# Substitutions in an antibody Fv directed at ThiS

The target is the sulfur carrier protein ThiS from Myxococcia.

Target sequence: MAITLNGLPHSLARGTSVAQLLVELQTPDFGAAVELNCTVVRKKDHAATELVAGDVVEIVHFVGGG

Starting Fv, numbered sequentially along each chain: VH: EVQLVESGGGLVQPGGSLRLSCAASGFNIRYYAMHWVRQAPGKGLEWVAAIIARGGSTYYADSVKGRFTISADTSKNTAYLQMNSLRAEDTAVYYCSREGYTPSSTVWGQGTLVTVSS VL: DIQMTQSPSSLSASVGDRVTITCRASQDISNYLAWYQQKPGKAPKLLIYSADKLQSGVPSRFSGSRSGTDFTLTISSLQPEDFATYYCQQLSKLPTTFGQGTKVEIK

A model of the two together, with the target as the first chain:
Amino acid sequence: MAITLNGLPHSLARGTSVAQLLVELQTPDFGAAVELNCTVVRKKDHAATELVAGDVVEIVHFVGGG
Amino acid sequence: EVQLVESGGGLVQPGGSLRLSCAASGFNIRYYAMHWVRQAPGKGLEWVAAIIARGGSTYYADSVKGRFTISADTSKNTAYLQMNSLRAEDTAVYYCSREGYTPSSTVWGQGTLVTVSS
Amino acid sequence: DIQMTQSPSSLSASVGDRVTITCRASQDISNYLAWYQQKPGKAPKLLIYSADKLQSGVPSRFSGSRSGTDFTLTISSLQPEDFATYYCQQLSKLPTTFGQGTKVEIK
Repeated sequence: MAITLNGLPHSLARGTSVAQLLVELQTPDFGAAVELNCTVVRKKDHAATELVAGDVVEIVHFVGGG
Repeated sequence: EVQLVESGGGLVQPGGSLRLSCAASGFNIRYYAMHWVRQAPGKGLEWVAAIIARGGSTYYADSVKGRFTISADTSKNTAYLQMNSLRAEDTAVYYCSREGYTPSSTVWGQGTLVTVSS
Repeated sequence: DIQMTQSPSSLSASVGDRVTITCRASQDISNYLAWYQQKPGKAPKLLIYSADKLQSGVPSRFSGSRSGTDFTLTISSLQPEDFATYYCQQLSKLPTTFGQGTKVEIK
């Protein structure tokens, strides 16, 4: 399935969660802010939030966020 | 294809002001934290400032707080460093850098030289 | 602030030598450490991220390791293009901080 990640197309397996996406991207486990379709996804919700085709994901990592 | 180009460096007297620009291409700065890092001639690297372009949150090294202002204009895909009350110790090459959502996707520009001298 | 103490400040080595550079963090930074190579007049180039992960396009003679707050960059067999200055950077907290640098020179 295809999503948009930081303004670019990105392919994922069906049923991929936000948590799984961050693992695949090797994003550090701190300092990442995630928005899904313009709504913040809190860290506690990453594992429970499944992505679907056409989702718009924005990820900002910042060293100061840890 | 991802590129950062700094500009605006030059010679300035102590107490003067200068504005640096960091023009980004190949990505949209709204999705990233942007940093300025400087290097005095023959010396090591020193972090100066950061901005998270989307939220406008800004962060500064103690050595520049109150004198330097980092900003971003997402419509121009450009970050800025406004430097006021310049001192001789601010003489350095100033690099801009993109902080990627993975450490491996960090990008640096080529640098712009700022010389603060009478 | 987290201080990064890098050693040695400089070293002289021959092509083919094994070179080891160390950084010590003043407090725990987990694995949030990067190694850079810098040549005169150029921006720093990322070699190693997350303490021990090799950046794409970087030769496998470069490696990184961590023991607690002690971090090591190793060049297994020094090549002519490796004569440069090397920096570590901690990425755990602001202000993000760099080691003082290690200049690797031709013997």

All structures and binding outcomes here are computed predictions, not laboratory measurements.

## Heavy-chain p.Tyr31Arg and light-chain p.Ser92Gly

Arginine replaces heavy-chain Tyr31, which rests against target Asn6 and Glu58, and glycine replaces light-chain Ser92, which grazes target Phe30 and Val63. Predicted affinity falls, so the starting design remains the incumbent, the best so far. No reliable binding pose emerges. Losing the aromatic ring may be responsible, but this candidate cannot separate the two substitutions.

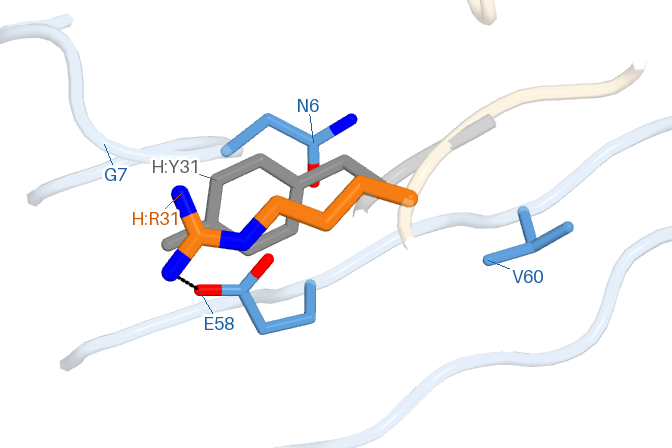
Heavy-chain p.Tyr31Arg, with the old side chain gray, the new one orange, and target Asn6, Gly7, Glu58 and Val60 blue. Dashes in these pictures mark polar contacts in a single prediction; some don't hold up in repeat predictions, and the text doesn't count them.

## Heavy-chain p.Arg54Lys

Heavy-chain Arg54 in CDR-H2, salt-bridged to target Glu35 and Glu58, becomes lysine. The candidate is expected to be a stronger binder and becomes the incumbent. Lysine keeps the same salt bridges, so the contacts alone do not explain the gain. Its smaller charged group may fit these acidic residues more easily.

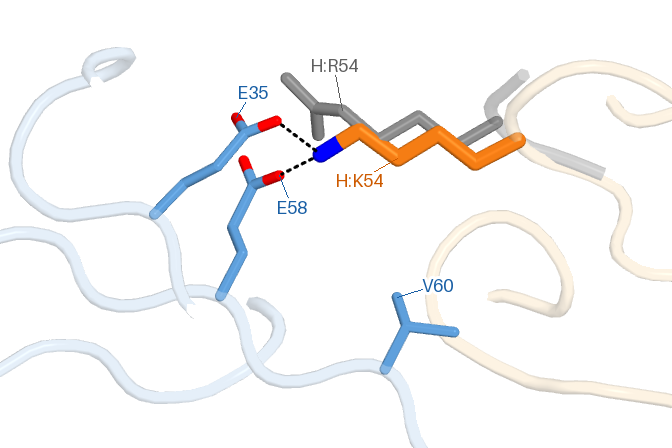
Heavy-chain p.Arg54Lys beside target Glu35, Glu58 and Val60.

## Heavy-chain p.Ala33Leu

Leucine replaces heavy-chain Ala33, a CDR-H1 residue lying against target Phe62. The substitution is expected to hurt badly and is discarded. The Fv can no longer be placed with confidence, perhaps because a space suited to a methyl group cannot accept a branched side chain.

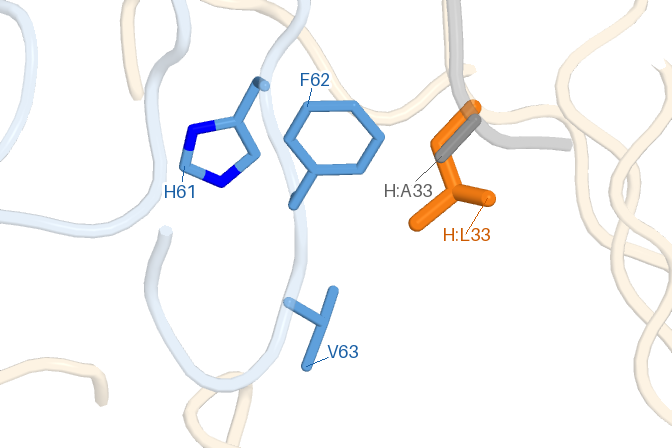
Heavy-chain p.Ala33Leu with target His61, Phe62 and Val63.

## Heavy-chain p.Glu99His

Heavy-chain Glu99 in CDR-H3 contacts target His61, Phe62 and Val63, hydrogen-bonding to His61 and the Val63 backbone. With histidine in its place, predicted affinity falls steeply, and the incumbent stands. There is no dependable pose to inspect, but an imidazole ring probably cannot reproduce the carboxylate's charge and geometry.

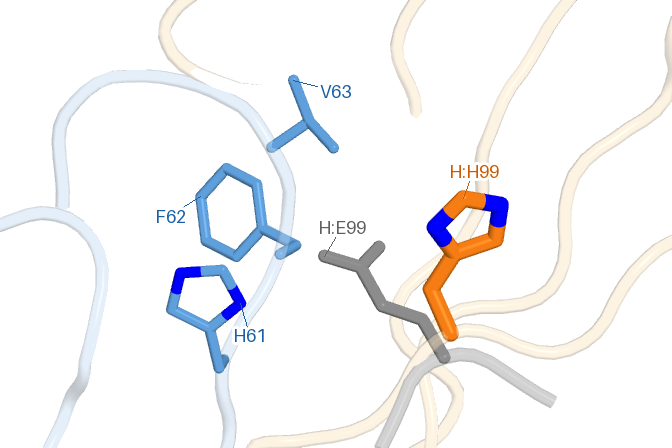
Heavy-chain p.Glu99His near target His61, Phe62 and Val63.

## Heavy-chain p.Tyr32Phe and p.Thr102Asn

Heavy-chain Tyr32, which brushes target Asn6, becomes phenylalanine. Heavy-chain Thr102, which touches target Leu25 and hydrogen-bonds to its backbone, becomes asparagine. Predicted affinity rises, and both substitutions are carried forward.

Phe32 still only brushes Asn6, while Asn102 moves its packing and backbone hydrogen bond to target Gln26. The pose shifts: heavy-chain Tyr31 gains a hydrogen bond to target Glu58, and heavy-chain Lys54 and Pro103 reach target Val60 and His61, respectively. In exchange, heavy-chain Arg30 loses its salt bridge to target Glu58, and heavy-chain Tyr31 and Ala33 leave target Gly7 and Phe62. The new seating may explain the gain, though neither substitution can be credited alone.

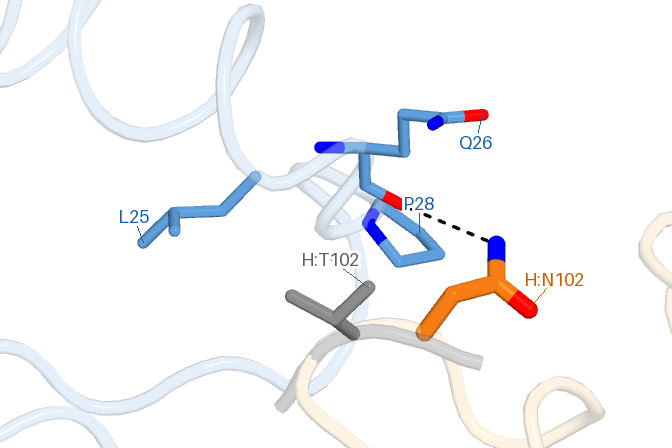
Heavy-chain p.Thr102Asn with target Leu25, Gln26 and Pro28.

## Light-chain p.Leu94Phe

In CDR-L3, phenylalanine replaces light-chain Leu94, which sits against target Val63. This candidate is expected to be a much weaker binder, so leucine stays. No trustworthy pose is found. Both residues are hydrophobic, which suggests that the trouble lies in the ring's size or rigid shape.

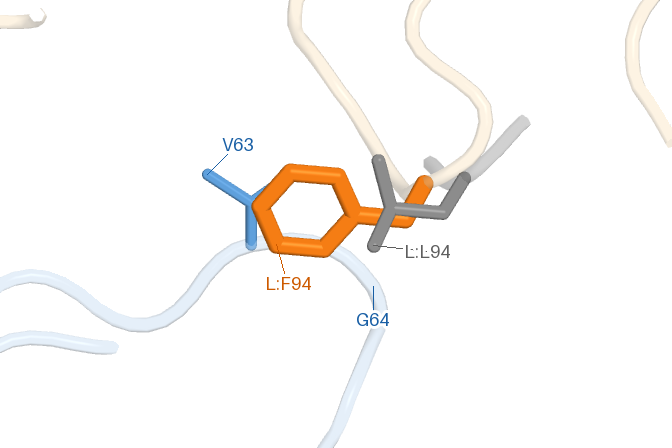
Light-chain p.Leu94Phe superimposed on the earlier design's pose, with target Val63 and Gly64.

## Heavy-chain p.Tyr101Phe and p.Asn102Ser

Heavy-chain Tyr101, which contacts target Leu5 and Leu25 and makes a backbone hydrogen bond to Thr27, becomes phenylalanine. Heavy-chain Asn102, hydrogen-bonded to the backbone of target Gln26, becomes serine. The pair is expected to hurt and is not kept.

Phe101 retains the backbone bond but lies against target Asn6 and Ile59, while Ser102 touches Gln26 without a hydrogen bond. As the pose moves, heavy-chain Arg30 regains its salt bridge, and heavy-chain Ala33 and His35 meet target Phe62. However, heavy-chain Lys54, heavy-chain Pro103 and light-chain Lys53 lose target Val60, His61 and Gln26, respectively. This partial reversal of the earlier shift may account for the loss.

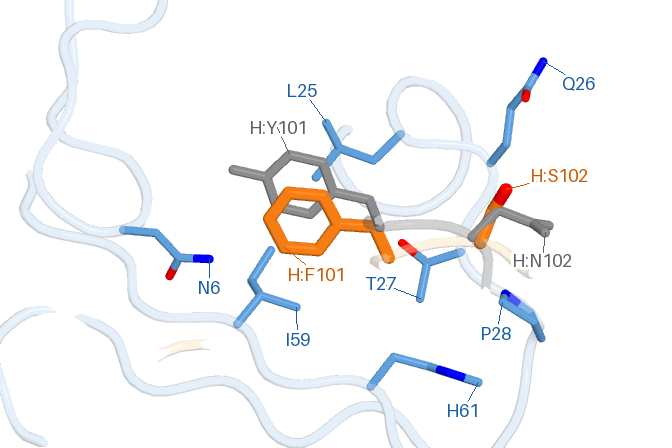
Heavy-chain p.Tyr101Phe and p.Asn102Ser amid target Asn6, Leu25, Gln26, Thr27 and Ile59.

## Heavy-chain p.Tyr31Gln and light-chain p.Leu94Glu

Glutamine replaces heavy-chain Tyr31, which touches target Asn6 and hydrogen-bonds to Glu58, and glutamate replaces light-chain Leu94 beside target Val63. Predicted affinity falls sharply, and both are dropped. The binding pose is uncertain. Removing a ring and placing a charge beside a nonpolar valine could each be costly.

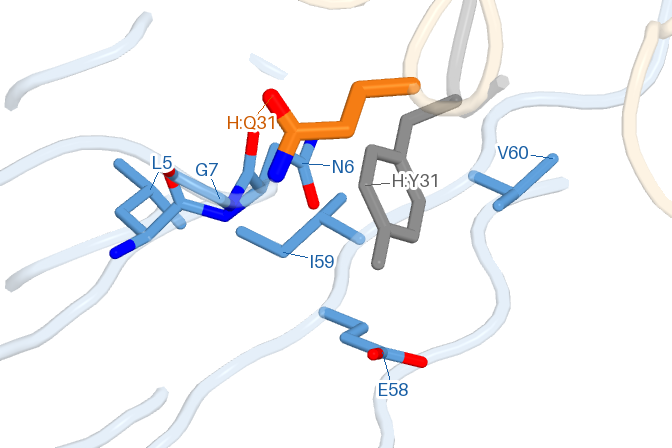
Heavy-chain p.Tyr31Gln overlaid on the earlier design's pose, with target Asn6, Glu58 and their neighbors.

## Heavy-chain p.Glu99Ile

Heavy-chain Glu99, which in the incumbent only skims target Val63, becomes isoleucine. The result is expected to be a far weaker binder and is set aside. It has no convincing pose, and so faint a contact does not explain the loss. The glutamate may instead support the conformation of CDR-H3.

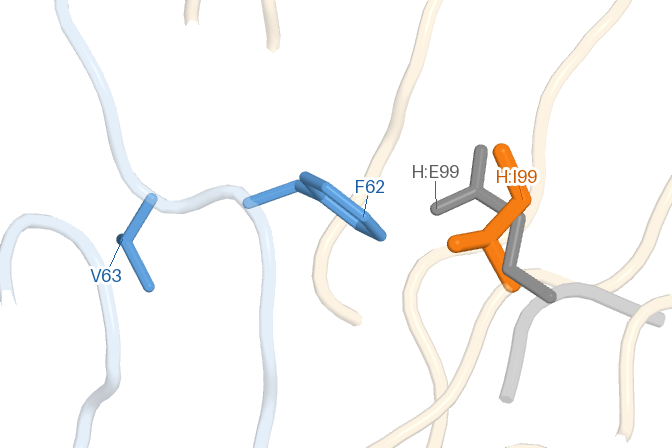
Heavy-chain p.Glu99Ile alongside target Phe62 and Val63.

## Heavy-chain p.Gly55Leu

Leucine replaces heavy-chain Gly55, a CDR-H2 residue with no consistent target contact. The substitution is expected to help, giving a new incumbent. Leu55 lies against Val60 on a target strand, probably burying nonpolar surface that glycine, lacking a side chain, cannot reach.

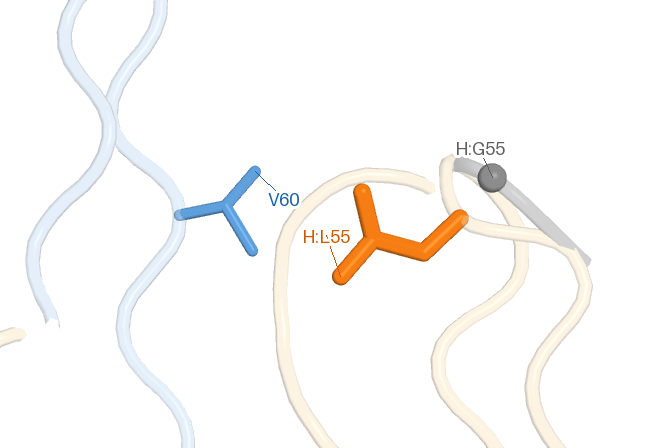
Heavy-chain p.Gly55Leu and target Val60.

## Heavy-chain p.Leu55Phe

Heavy-chain Leu55, resting on target Val60, next becomes phenylalanine. Predicted affinity is about the same, and leucine is retained. The ring touches target Val60 and Phe62, and heavy-chain Tyr31 also reaches Val60. Covering the valine may already supply most of the available benefit.

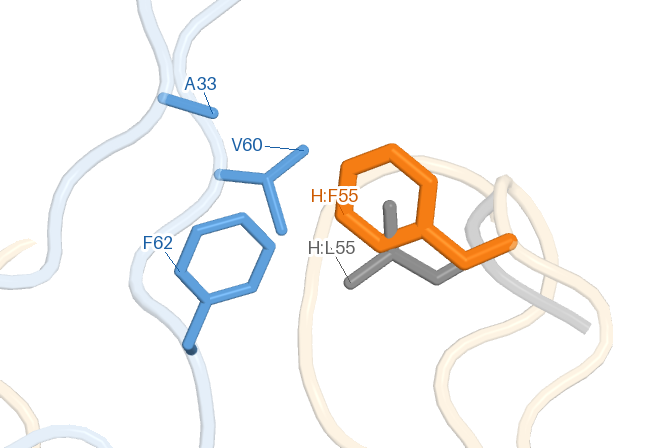
Heavy-chain p.Leu55Phe with target Ala33, Val60 and Phe62.

## Heavy-chain p.Tyr59Phe

Heavy-chain Tyr59 in CDR-H2 makes no lasting contact with the target in the incumbent. Changing it to phenylalanine leaves predicted affinity essentially level, so tyrosine stays. Phe59 is equally disengaged, suggesting that the hydroxyl contributes little in this pose.

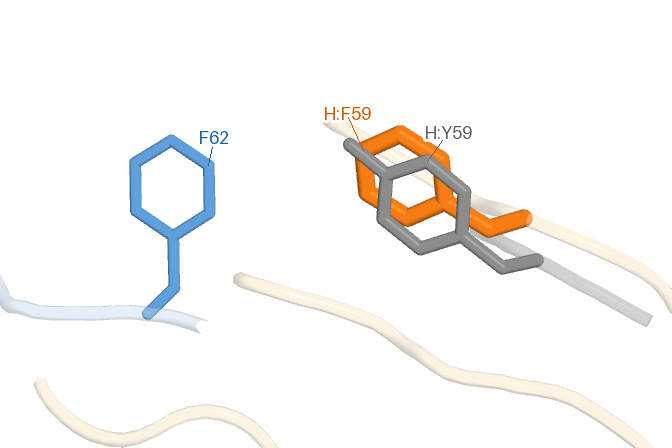
Heavy-chain p.Tyr59Phe shown with target Phe62.

## Light-chain p.Tyr32His

Histidine replaces light-chain Tyr32, which leans on target Pro28 from CDR-L1. This is expected to make little difference, and the incumbent holds. His32 preserves the contact, so the proline apparently does not require tyrosine as its partner.

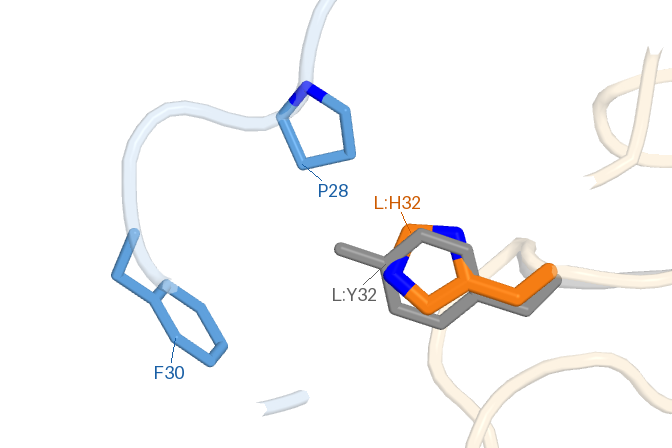
Light-chain p.Tyr32His near target Pro28 and Phe30.

## Heavy-chain p.Tyr31Arg

Arginine again replaces heavy-chain Tyr31, now as the sole substitution. The tyrosine lies across target Asn6 and Glu58, hydrogen-bonding to the latter. Predicted affinity falls a long way, and the candidate is rejected. No pose is well supported. Although a positive charge might seem suited to Glu58, it appears not to compensate for the ring's flat packing surface.

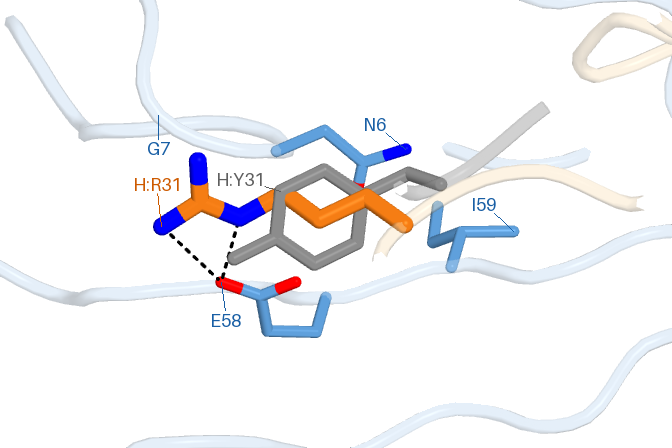
Heavy-chain p.Tyr31Arg beside target Asn6, Gly7, Glu58 and Ile59.

## Heavy-chain p.Asn102Asp and light-chain p.Tyr49Phe

Heavy-chain Asn102 becomes aspartate, and light-chain Tyr49, a framework residue, becomes phenylalanine. Both original residues touch target Gln26 and hydrogen-bond to it. Together the substitutions are expected to hurt greatly, and neither is adopted.

Asp102 only grazes the target from Leu25 to Pro28, Phe49 touches Gln26 without a hydrogen bond, and heavy-chain Phe32 loses its contact with target Asn6. Each substitution removes a hydrogen-bond donor, a plausible cause, though their shares are unknown.

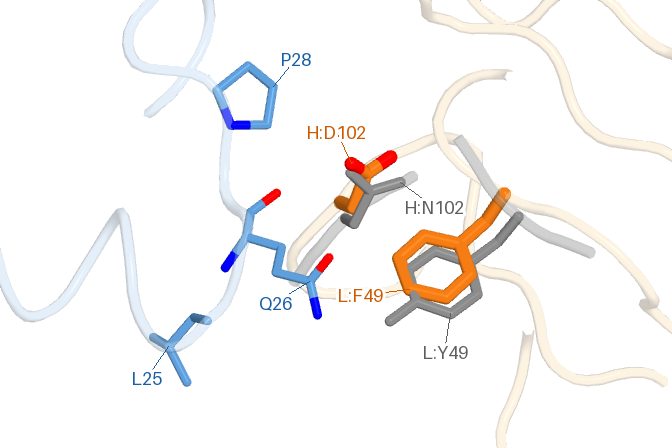
Heavy-chain p.Asn102Asp and light-chain p.Tyr49Phe around target Leu25, Gln26 and Pro28.

## Heavy-chain p.Tyr31Phe and light-chain p.Tyr32Ile

Phenylalanine replaces heavy-chain Tyr31 against target Asn6 and Glu58, and isoleucine replaces light-chain Tyr32 against target Pro28. Predicted affinity rises, and this candidate takes over as incumbent. Both new residues keep the packing, although the hydrogen bond to Glu58 is gone. That bond seems dispensable, but the contacts reveal neither why the pair is favored nor which substitution matters more.

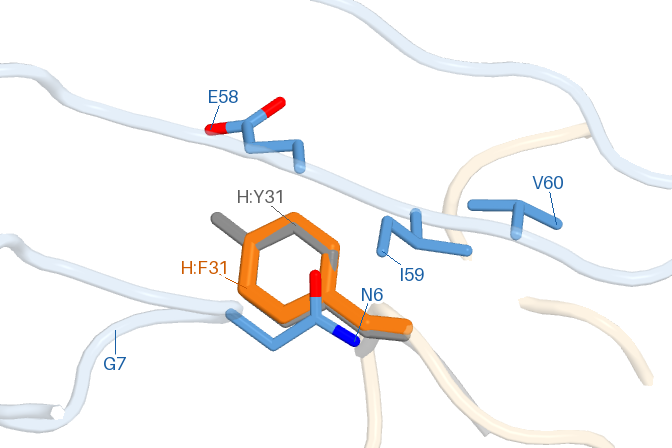
Heavy-chain p.Tyr31Phe with target Asn6, Gly7, Glu58, Ile59 and Val60.

## The resulting design

The best design overall carries heavy-chain p.Tyr31Phe, p.Tyr32Phe, p.Arg54Lys, p.Gly55Leu and p.Thr102Asn, with light-chain p.Tyr32Ile. It is expected to be a far stronger binder than the starting Fv, and its interface is modeled with confidence.

Final sequence: VH: EVQLVESGGGLVQPGGSLRLSCAASGFNIRFFAMHWVRQAPGKGLEWVAAIIAKLGSTYYADSVKGRFTISADTSKNTAYLQMNSLRAEDTAVYYCSREGYNPSSTVWGQGTLVTVSS VL: DIQMTQSPSSLSASVGDRVTITCRASQDISNILAWYQQKPGKAPKLLIYSADKLQSGVPSRFSGSRSGTDFTLTISSLQPEDFATYYCQQLSKLPTTFGQGTKVEIK

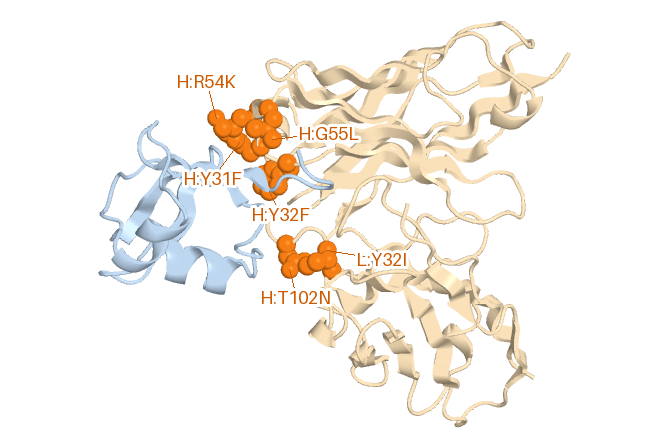
The final complex, with the target pale blue, the binder pale orange, and side chains that differ from the start as orange spheres.

## What the predictions favor against ThiS

Along the target's strands, the predictions favor an aromatic ring at heavy-chain 31 against Glu58 and nearby Asn6, lysine at heavy-chain 54 for Glu35 and Glu58, and a hydrophobic residue at heavy-chain 55 over Val60, where leucine suffices.

Around target Leu25 to Pro28, they favor keeping heavy-chain Tyr101 and Pro103, with the hydrogen-bond donors heavy-chain Asn102 and light-chain Tyr49 directed at Gln26, although the evidence for Tyr101 and these donors comes from paired substitutions and Pro103 is untested. Light-chain 32 is more tolerant, covering target Pro28 with tyrosine, histidine or isoleucine. Beside target Val63, light-chain Leu94 is preferred.

The predictions argue against arginine at heavy-chain 31, added bulk at heavy-chain 33, a ring or possibly a charge at light-chain 94, and replacing heavy-chain Glu99, even when its direct contact with the target looks slight.